The target is the DNA binding protein Tfx C-terminal domain-containing protein from Ignicoccus hospitalis.

Target sequence: MLRSKGYGVTEIAKMLNTSKQNVTSLIKRGMKNVKKYEVTYKLLKASGAKRVVFFDEGVKLYDVASQLIKIADSLSIKLKGNINDIMSYLKFEGDVINGALAKPHAVGVLEDGHLVVLKDEALEEFGKLVTLYETVVNKGDLSER

Starting binder sequence: FNFGLPPAELAKELDRYNPPEKIQIVEDAMIRFLKKFKFSPQTREGLISIFSGMLERVKRALQ

All structures and outcomes described here are computed predictions, and none has been measured in an experiment.

The first design changes the starting binder, our initial reference, with F3E, D15N and A29S. It is far inferior by the score. In the reference, the binder's loop residue F3 lies against target K128, L129 and L132, D15 in helix 1 forms a salt bridge with target K139, and A29 in helix 2 only grazes the surface. The variant cannot be placed reliably, but putting a carboxylate beside leucines while neutralizing a salt bridge is plausibly costly.

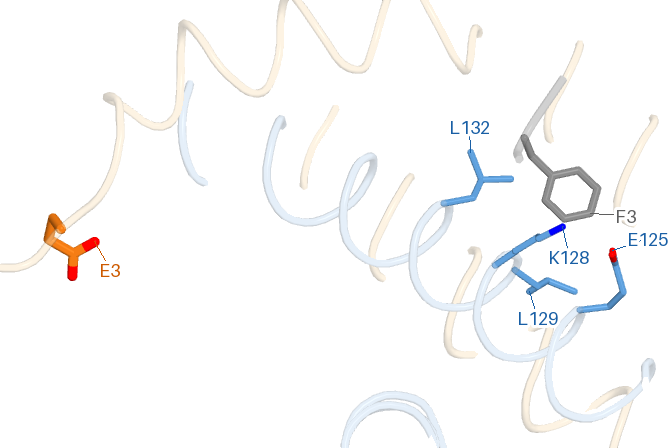
F3E is overlaid on the reference pose near target K128, L129 and L132, with the old side chain gray, the new one orange and target residues blue. Only one of the repeated predictions is pictured each time, with dashes for its possible hydrogen bonds; only those that persist from model to model count as bonds in the text.

With L14A, E45D and R57Y, the modelled interaction gets much weaker. Binder L14 normally covers target L132, T135 and V136. In helix 3, E45 rests on target H114, and R57 hydrogen bonds to target Y133 and the A46 backbone. No dependable pose emerges. Alanine probably leaves a gap in the packing, and tyrosine is unlikely to reproduce arginine's hydrogen bonds.

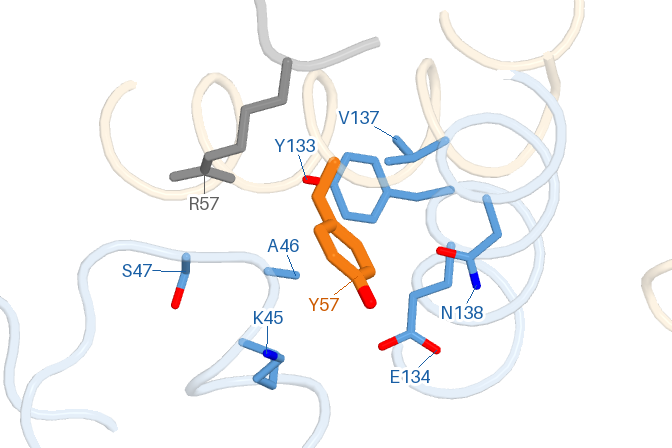
R57Y is superimposed on the reference pose beside target A46, Y133 and V137.

The combination M30H, F33I and F37Y is far inferior by the score. In binder helix 2, H30 keeps methionine's contact with target L129 and adds a hydrogen bond to Y133. However, where F33 spans target A122, E125, F126 and L129, I33 reaches only L129. In the following loop, Y37 loses target A122, binder F39 leaves target L118 and A122, and binder T43 comes off target V116. The new hydrogen bond seems a poor exchange for so much packing.

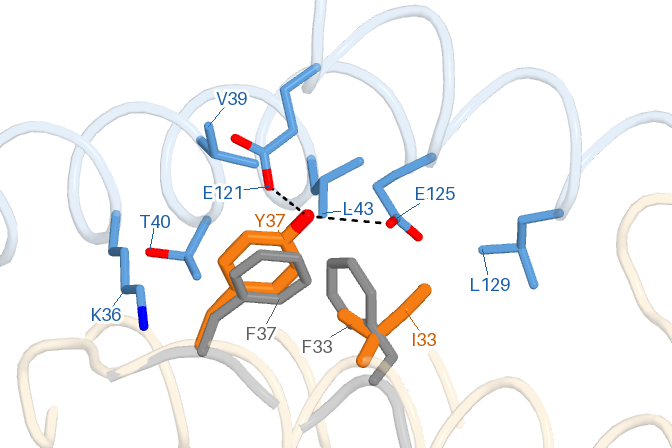
F33I and F37Y appear with target E121, E125 and L129, the old binder laid onto the new pose.

Introducing F37V, R57L and A61L makes the modelled interaction much weaker. The reference sets its F37 ring against target E121, A122 and E125, and its small A61, near the end of helix 3, against target V137. Without a trustworthy pose, I can only infer that valine reaches too little, L61 may crowd the surface, and L57 forfeits arginine's hydrogen bonds.

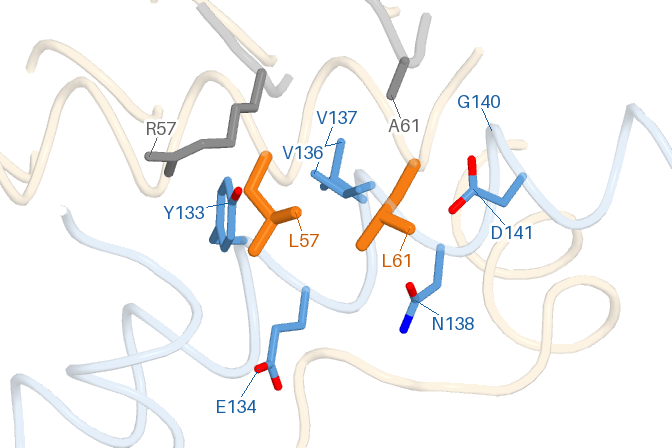
R57L and A61L are overlaid on the reference pose near target Y133, V136 and V137.

A design carrying A11N, S40L and Q42L scores as far inferior. Binder S40, just before helix 3, hydrogen bonds to target E93 through both backbone and side chain. Binder Q42 leans on target Y89, while A11 is marginal to the interface. The new contacts are uncertain, but leucine at 40 would replace a small hydroxyl with a bulky hydrocarbon beside an acid.

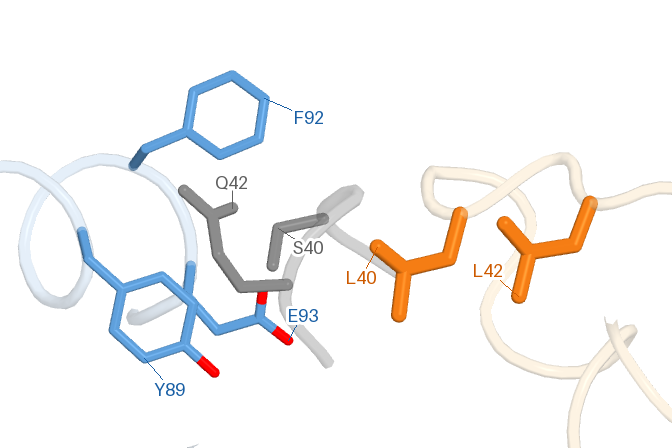
S40L and Q42L are superimposed on the reference pose with target Y89, F92 and E93.

The modelled interaction also weakens greatly with K22R, V26A and F39Y. In helix 2, binder K22 skims the surface and V26 sits on target L132 and V136, while loop residue F39 meets target L118 and A122. The variant has no convincing placement. Trimming the valine and adding a hydroxyl to the ring could each spoil a nonpolar fit.

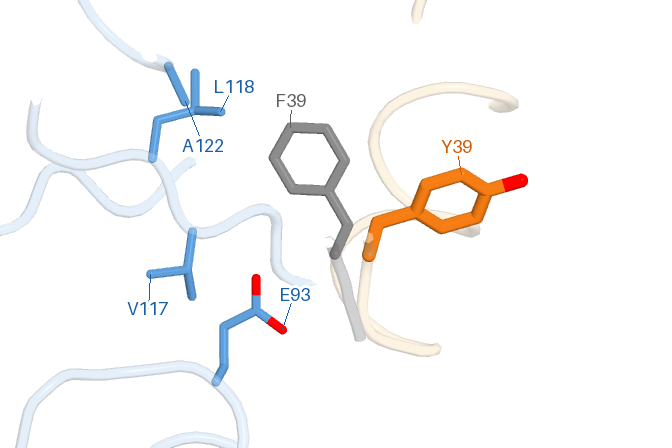
F39Y is laid onto the reference pose beside target E93, L118 and A122.

Next come I25E, E45V and M54T, which together are far inferior by the score. Binder I25 in helix 2 ordinarily touches target L132. In helix 3, M54 reaches target A46 and Y133, and E45 meets target H114. No reliable complex is predicted, possibly because glutamate brings charge to a leucine surface and the short, branched threonine lacks methionine's reach.

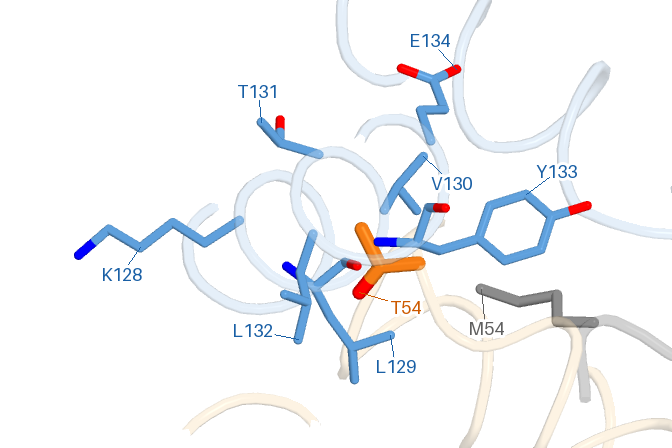
M54T is shown on the reference pose near target L129, L132 and Y133.

F3E, A11L and Q42E give a much weaker modelled interaction. The binder again gives up the ring lying on target L129 and L132, while enlarging a residue close to target T135 and K139 and adding charge beside target Y89. The pose is unresolved. F3E is a reasonable suspect because the first design shares it, although neither design isolates it.

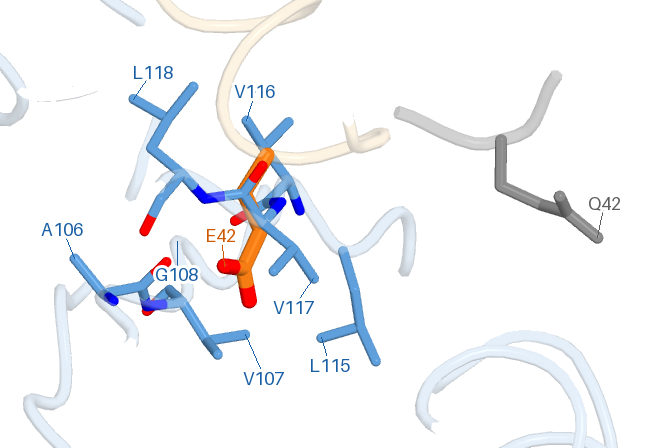
Q42E is overlaid on the reference pose with target L115, V116 and V117.

By the score, a design with L10Y, F37I and V58I is far inferior. All are changes to packing residues: binder L10 faces target T131 and L132, F37 covers the region around target A122, and V58 meets target Y133. There is no dependable structure to inspect, but the replacements remain largely hydrophobic, which suggests that shape matters as well.

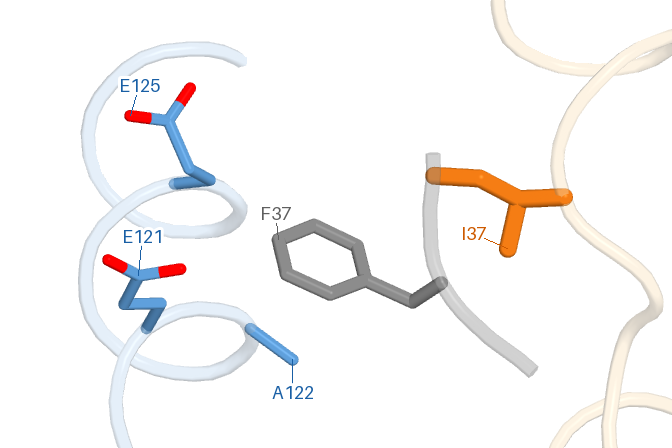
F37I is superimposed on the reference pose next to target E121, A122 and E125.

Changing helix 2 with K22Y, A29V and F33L weakens the modelled interaction sharply. Binder K22 and A29 make only glancing contacts in the reference, whereas F33 lies along the target helix from A122 to L129. The variant's position is uncertain. Leucine may cover that stretch less well than a flat ring, and valine may be too large at 29.

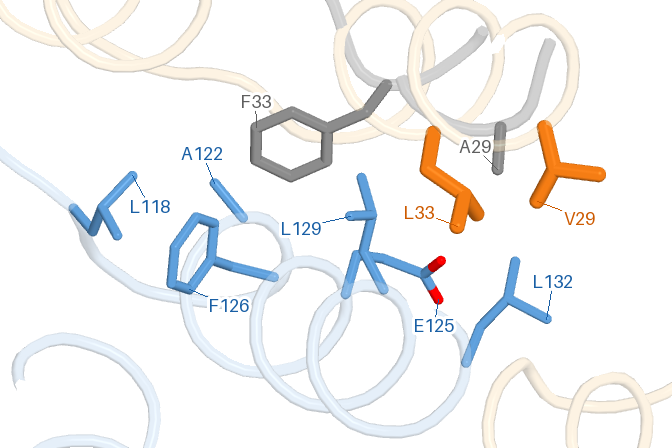
F33L and A29V are laid onto the reference pose near target A122, F126, L129 and L132.

The design with P6S, P7K and Q42E is superior by the score and becomes the reference. At the start of binder helix 3, E42 keeps the contact with target Y89 and now also lies against H114 and L115, hydrogen bonding to the histidine and to the L115 backbone. A carboxylate is a good acceptor for such donors. Binder S6, like the proline, makes no lasting contact, and K7 brushes target E134 and T135 instead of T131. Elsewhere, binder M54 gains target S47, and R57 loses its bond to the target A46 backbone. E42 offers the most visible explanation, though removing the prolines may contribute, and the same change was not enough alongside F3E and A11L.

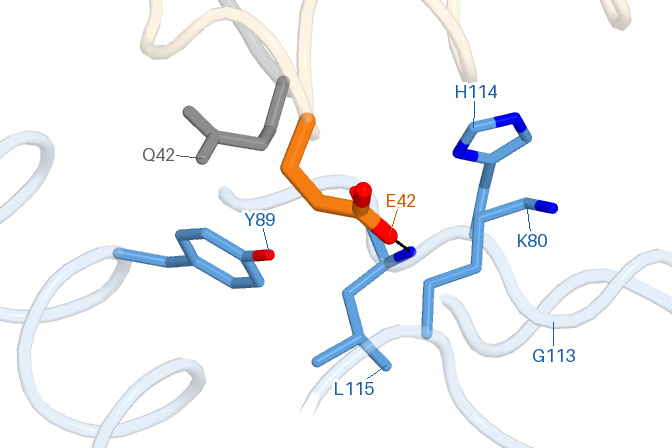
Q42E is shown with target Y89, H114 and L115.

On this background, F1M, M30Y and E42L make the modelled interaction much weaker. In the reference, binder F1 touches target L132 and M30 touches target L129. No credible pose is found, but L42 cannot accept glutamate's hydrogen bonds, and a rigid tyrosine may fit poorly where methionine can bend.

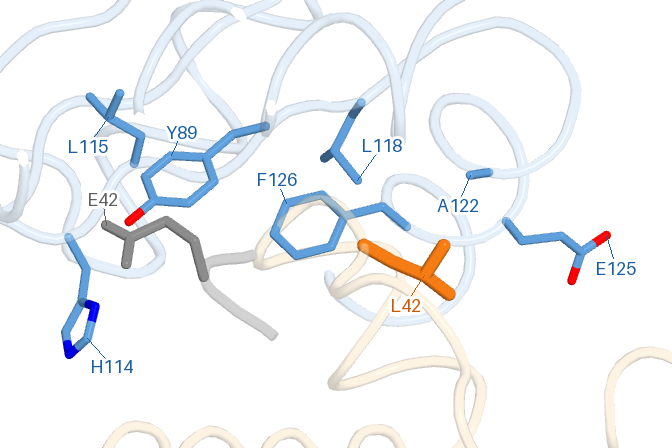
E42L is overlaid on the reference pose beside target Y89, H114 and L115.

L14R, F33D and S40E yield a design that is far inferior by the score. Charges replace binder L14, which faces target L132 and V136, and F33, which faces target F126 and L129. Meanwhile, the serine bonded to target E93 becomes another acid. The contacts cannot be established, but buried charge and repulsion are both likely penalties.

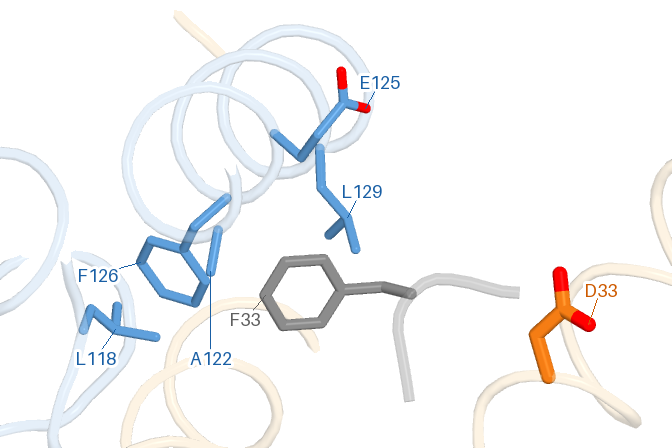
F33D is superimposed on the reference pose with target A122, E125, F126 and L129.

With K7Q, E42N and T43L, the modelled interaction gets weaker. Binder Q7 stays peripheral, while the shorter N42 only grazes target Y89 and H114 and loses glutamate's hydrogen bonds. L43 packs against target V116 and V117 but lacks the hydroxyl that threonine offers to target E93 and the V117 backbone. Binder S40 also loses its backbone bond to target E93, and F39 leaves target L118. Added packing between binder I50 and target V116 apparently does not compensate.

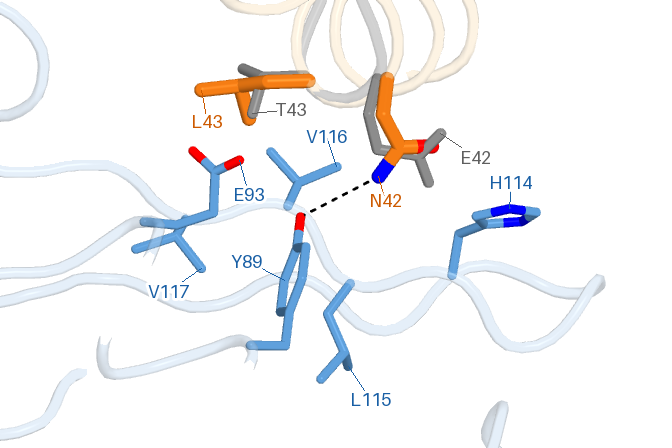
T43L and E42N appear with target Y89, E93, H114 and V117, the old binder laid onto the new pose.

K22L, S49E and S52E strengthen the modelled interaction, and this design becomes the reference. Where binder S49 in helix 3 hardly reaches the surface, E49 forms a salt bridge with target R51, lies against target L110 and E111, and hydrogen bonds to the E111 backbone, despite that residue's like charge. Binder L22 settles onto target V136, a natural nonpolar pairing that lysine only approached, and position 52 still has no stable contact. The pose shifts: binder I50 gains target V52, R57 gains target V137, and L14 trades target V136 for K139, while F3 loses target L132 and S40 loses target F92. Both E49 and L22 plausibly contribute.

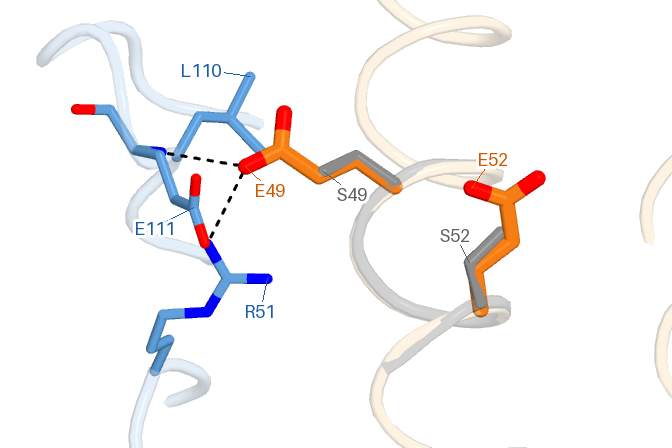
S49E and S52E are shown with target R51, L110 and E111, the old binder laid onto the new pose.

A design with N2R, F51A and R57E is far inferior by the score. Binder N2 has no regular partner, but F51 in helix 3 rests on target F126 and L129, and R57 now lies along target Y133 and V137 and pairs with D141. Although the variant cannot be positioned with confidence, alanine would leave a cavity and glutamate would turn attraction into repulsion.

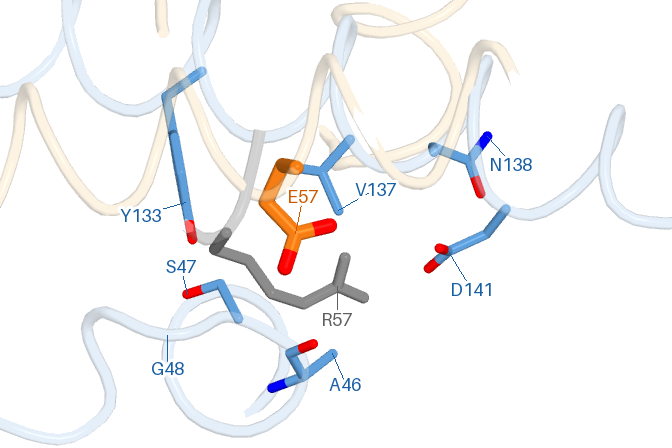
R57E is overlaid on the reference pose near target Y133, V137 and D141.

The modelled interaction becomes much weaker with D28L, M30E and M54N. Binder D28 makes no persistent contact, whereas M30 and M54 cover target L129 and Y133, respectively. No reliable pose results. Presumably the polar replacements are costly to strip of water and offer these surfaces less than methionine does.

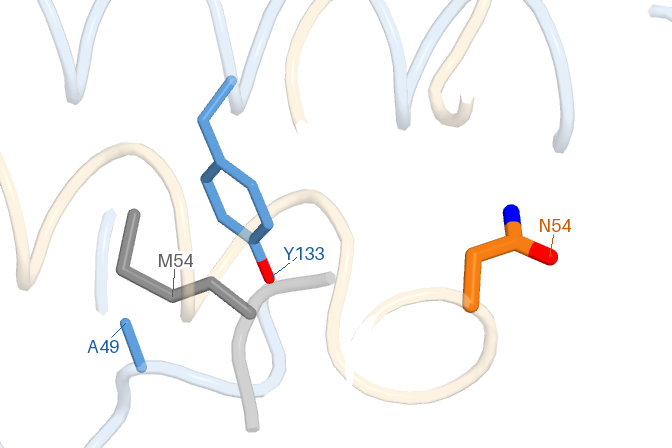
M54N is superimposed on the reference pose beside target A49 and Y133.

Combining F1H, F3D and E49S is inferior by the score. Binder positions 1 and 3 have no steady contacts in either this reference or the variant. S49 hydrogen bonds to target R51 but gives up the salt bridge and the contacts with target L110 and E111. The pose shifts, and binder F39 loses target A122. Position 49 is the likeliest cause, though it is not tested alone.

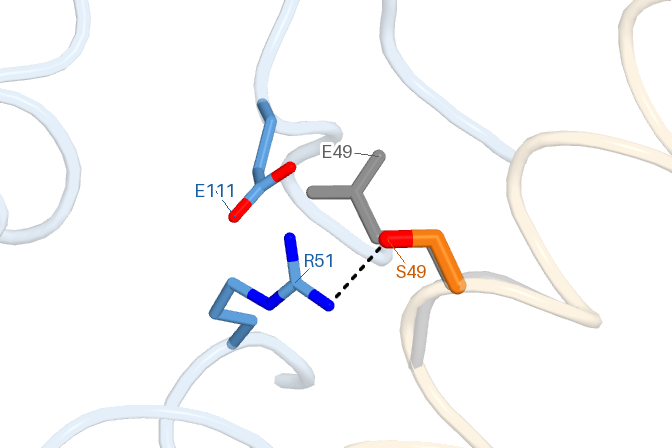
E49S appears with target R51 and E111, the old binder laid onto the new pose.

The best design carries P6S, P7K, K22L, Q42E, S49E and S52E. It is far superior to the start by the score, and its interface is predicted with confidence.

Final binder sequence: FNFGLSKAELAKELDRYNPPELIQIVEDAMIRFLKKFKFSPETREGLIEIFEGMLERVKRALQ

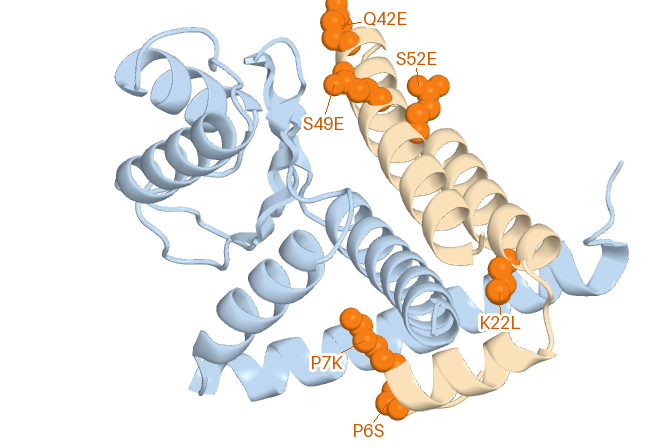
The whole final complex shows the target in pale blue and the binder in pale orange, with side chains that differ from the start as orange spheres.

The predictions favor continuous hydrophobic cover over the target helix bearing A122, F126, L129, L132, Y133 and V136. On the binder, that means phenylalanines at 33, 37, 39 and 51, flexible methionines at 30 and 54, aliphatic side chains at 10, 14, 22, 25, 26, 58 and 62, and probably a small residue at 61. Binder L47 and I50 extend the cover onto target strand residues V116, V52 and L110.

Around this core, the predictions favor complementary charges: binder E49 with target R51, R57 with target D141, D15 with target K139, K7 with target E134, and K36 with target E121 and E125. Hydrogen-bonding side chains at binder 40, 42 and 43 are favored in the earlier pose, although they are not among the final interface's steady contacts.

Because the changes come in groups, each preference is an inference. Taken together, the predictions argue against shrinking or reshaping the central aromatics, putting charged or polar groups on the hydrophobic face, and removing the salt bridges at its edge.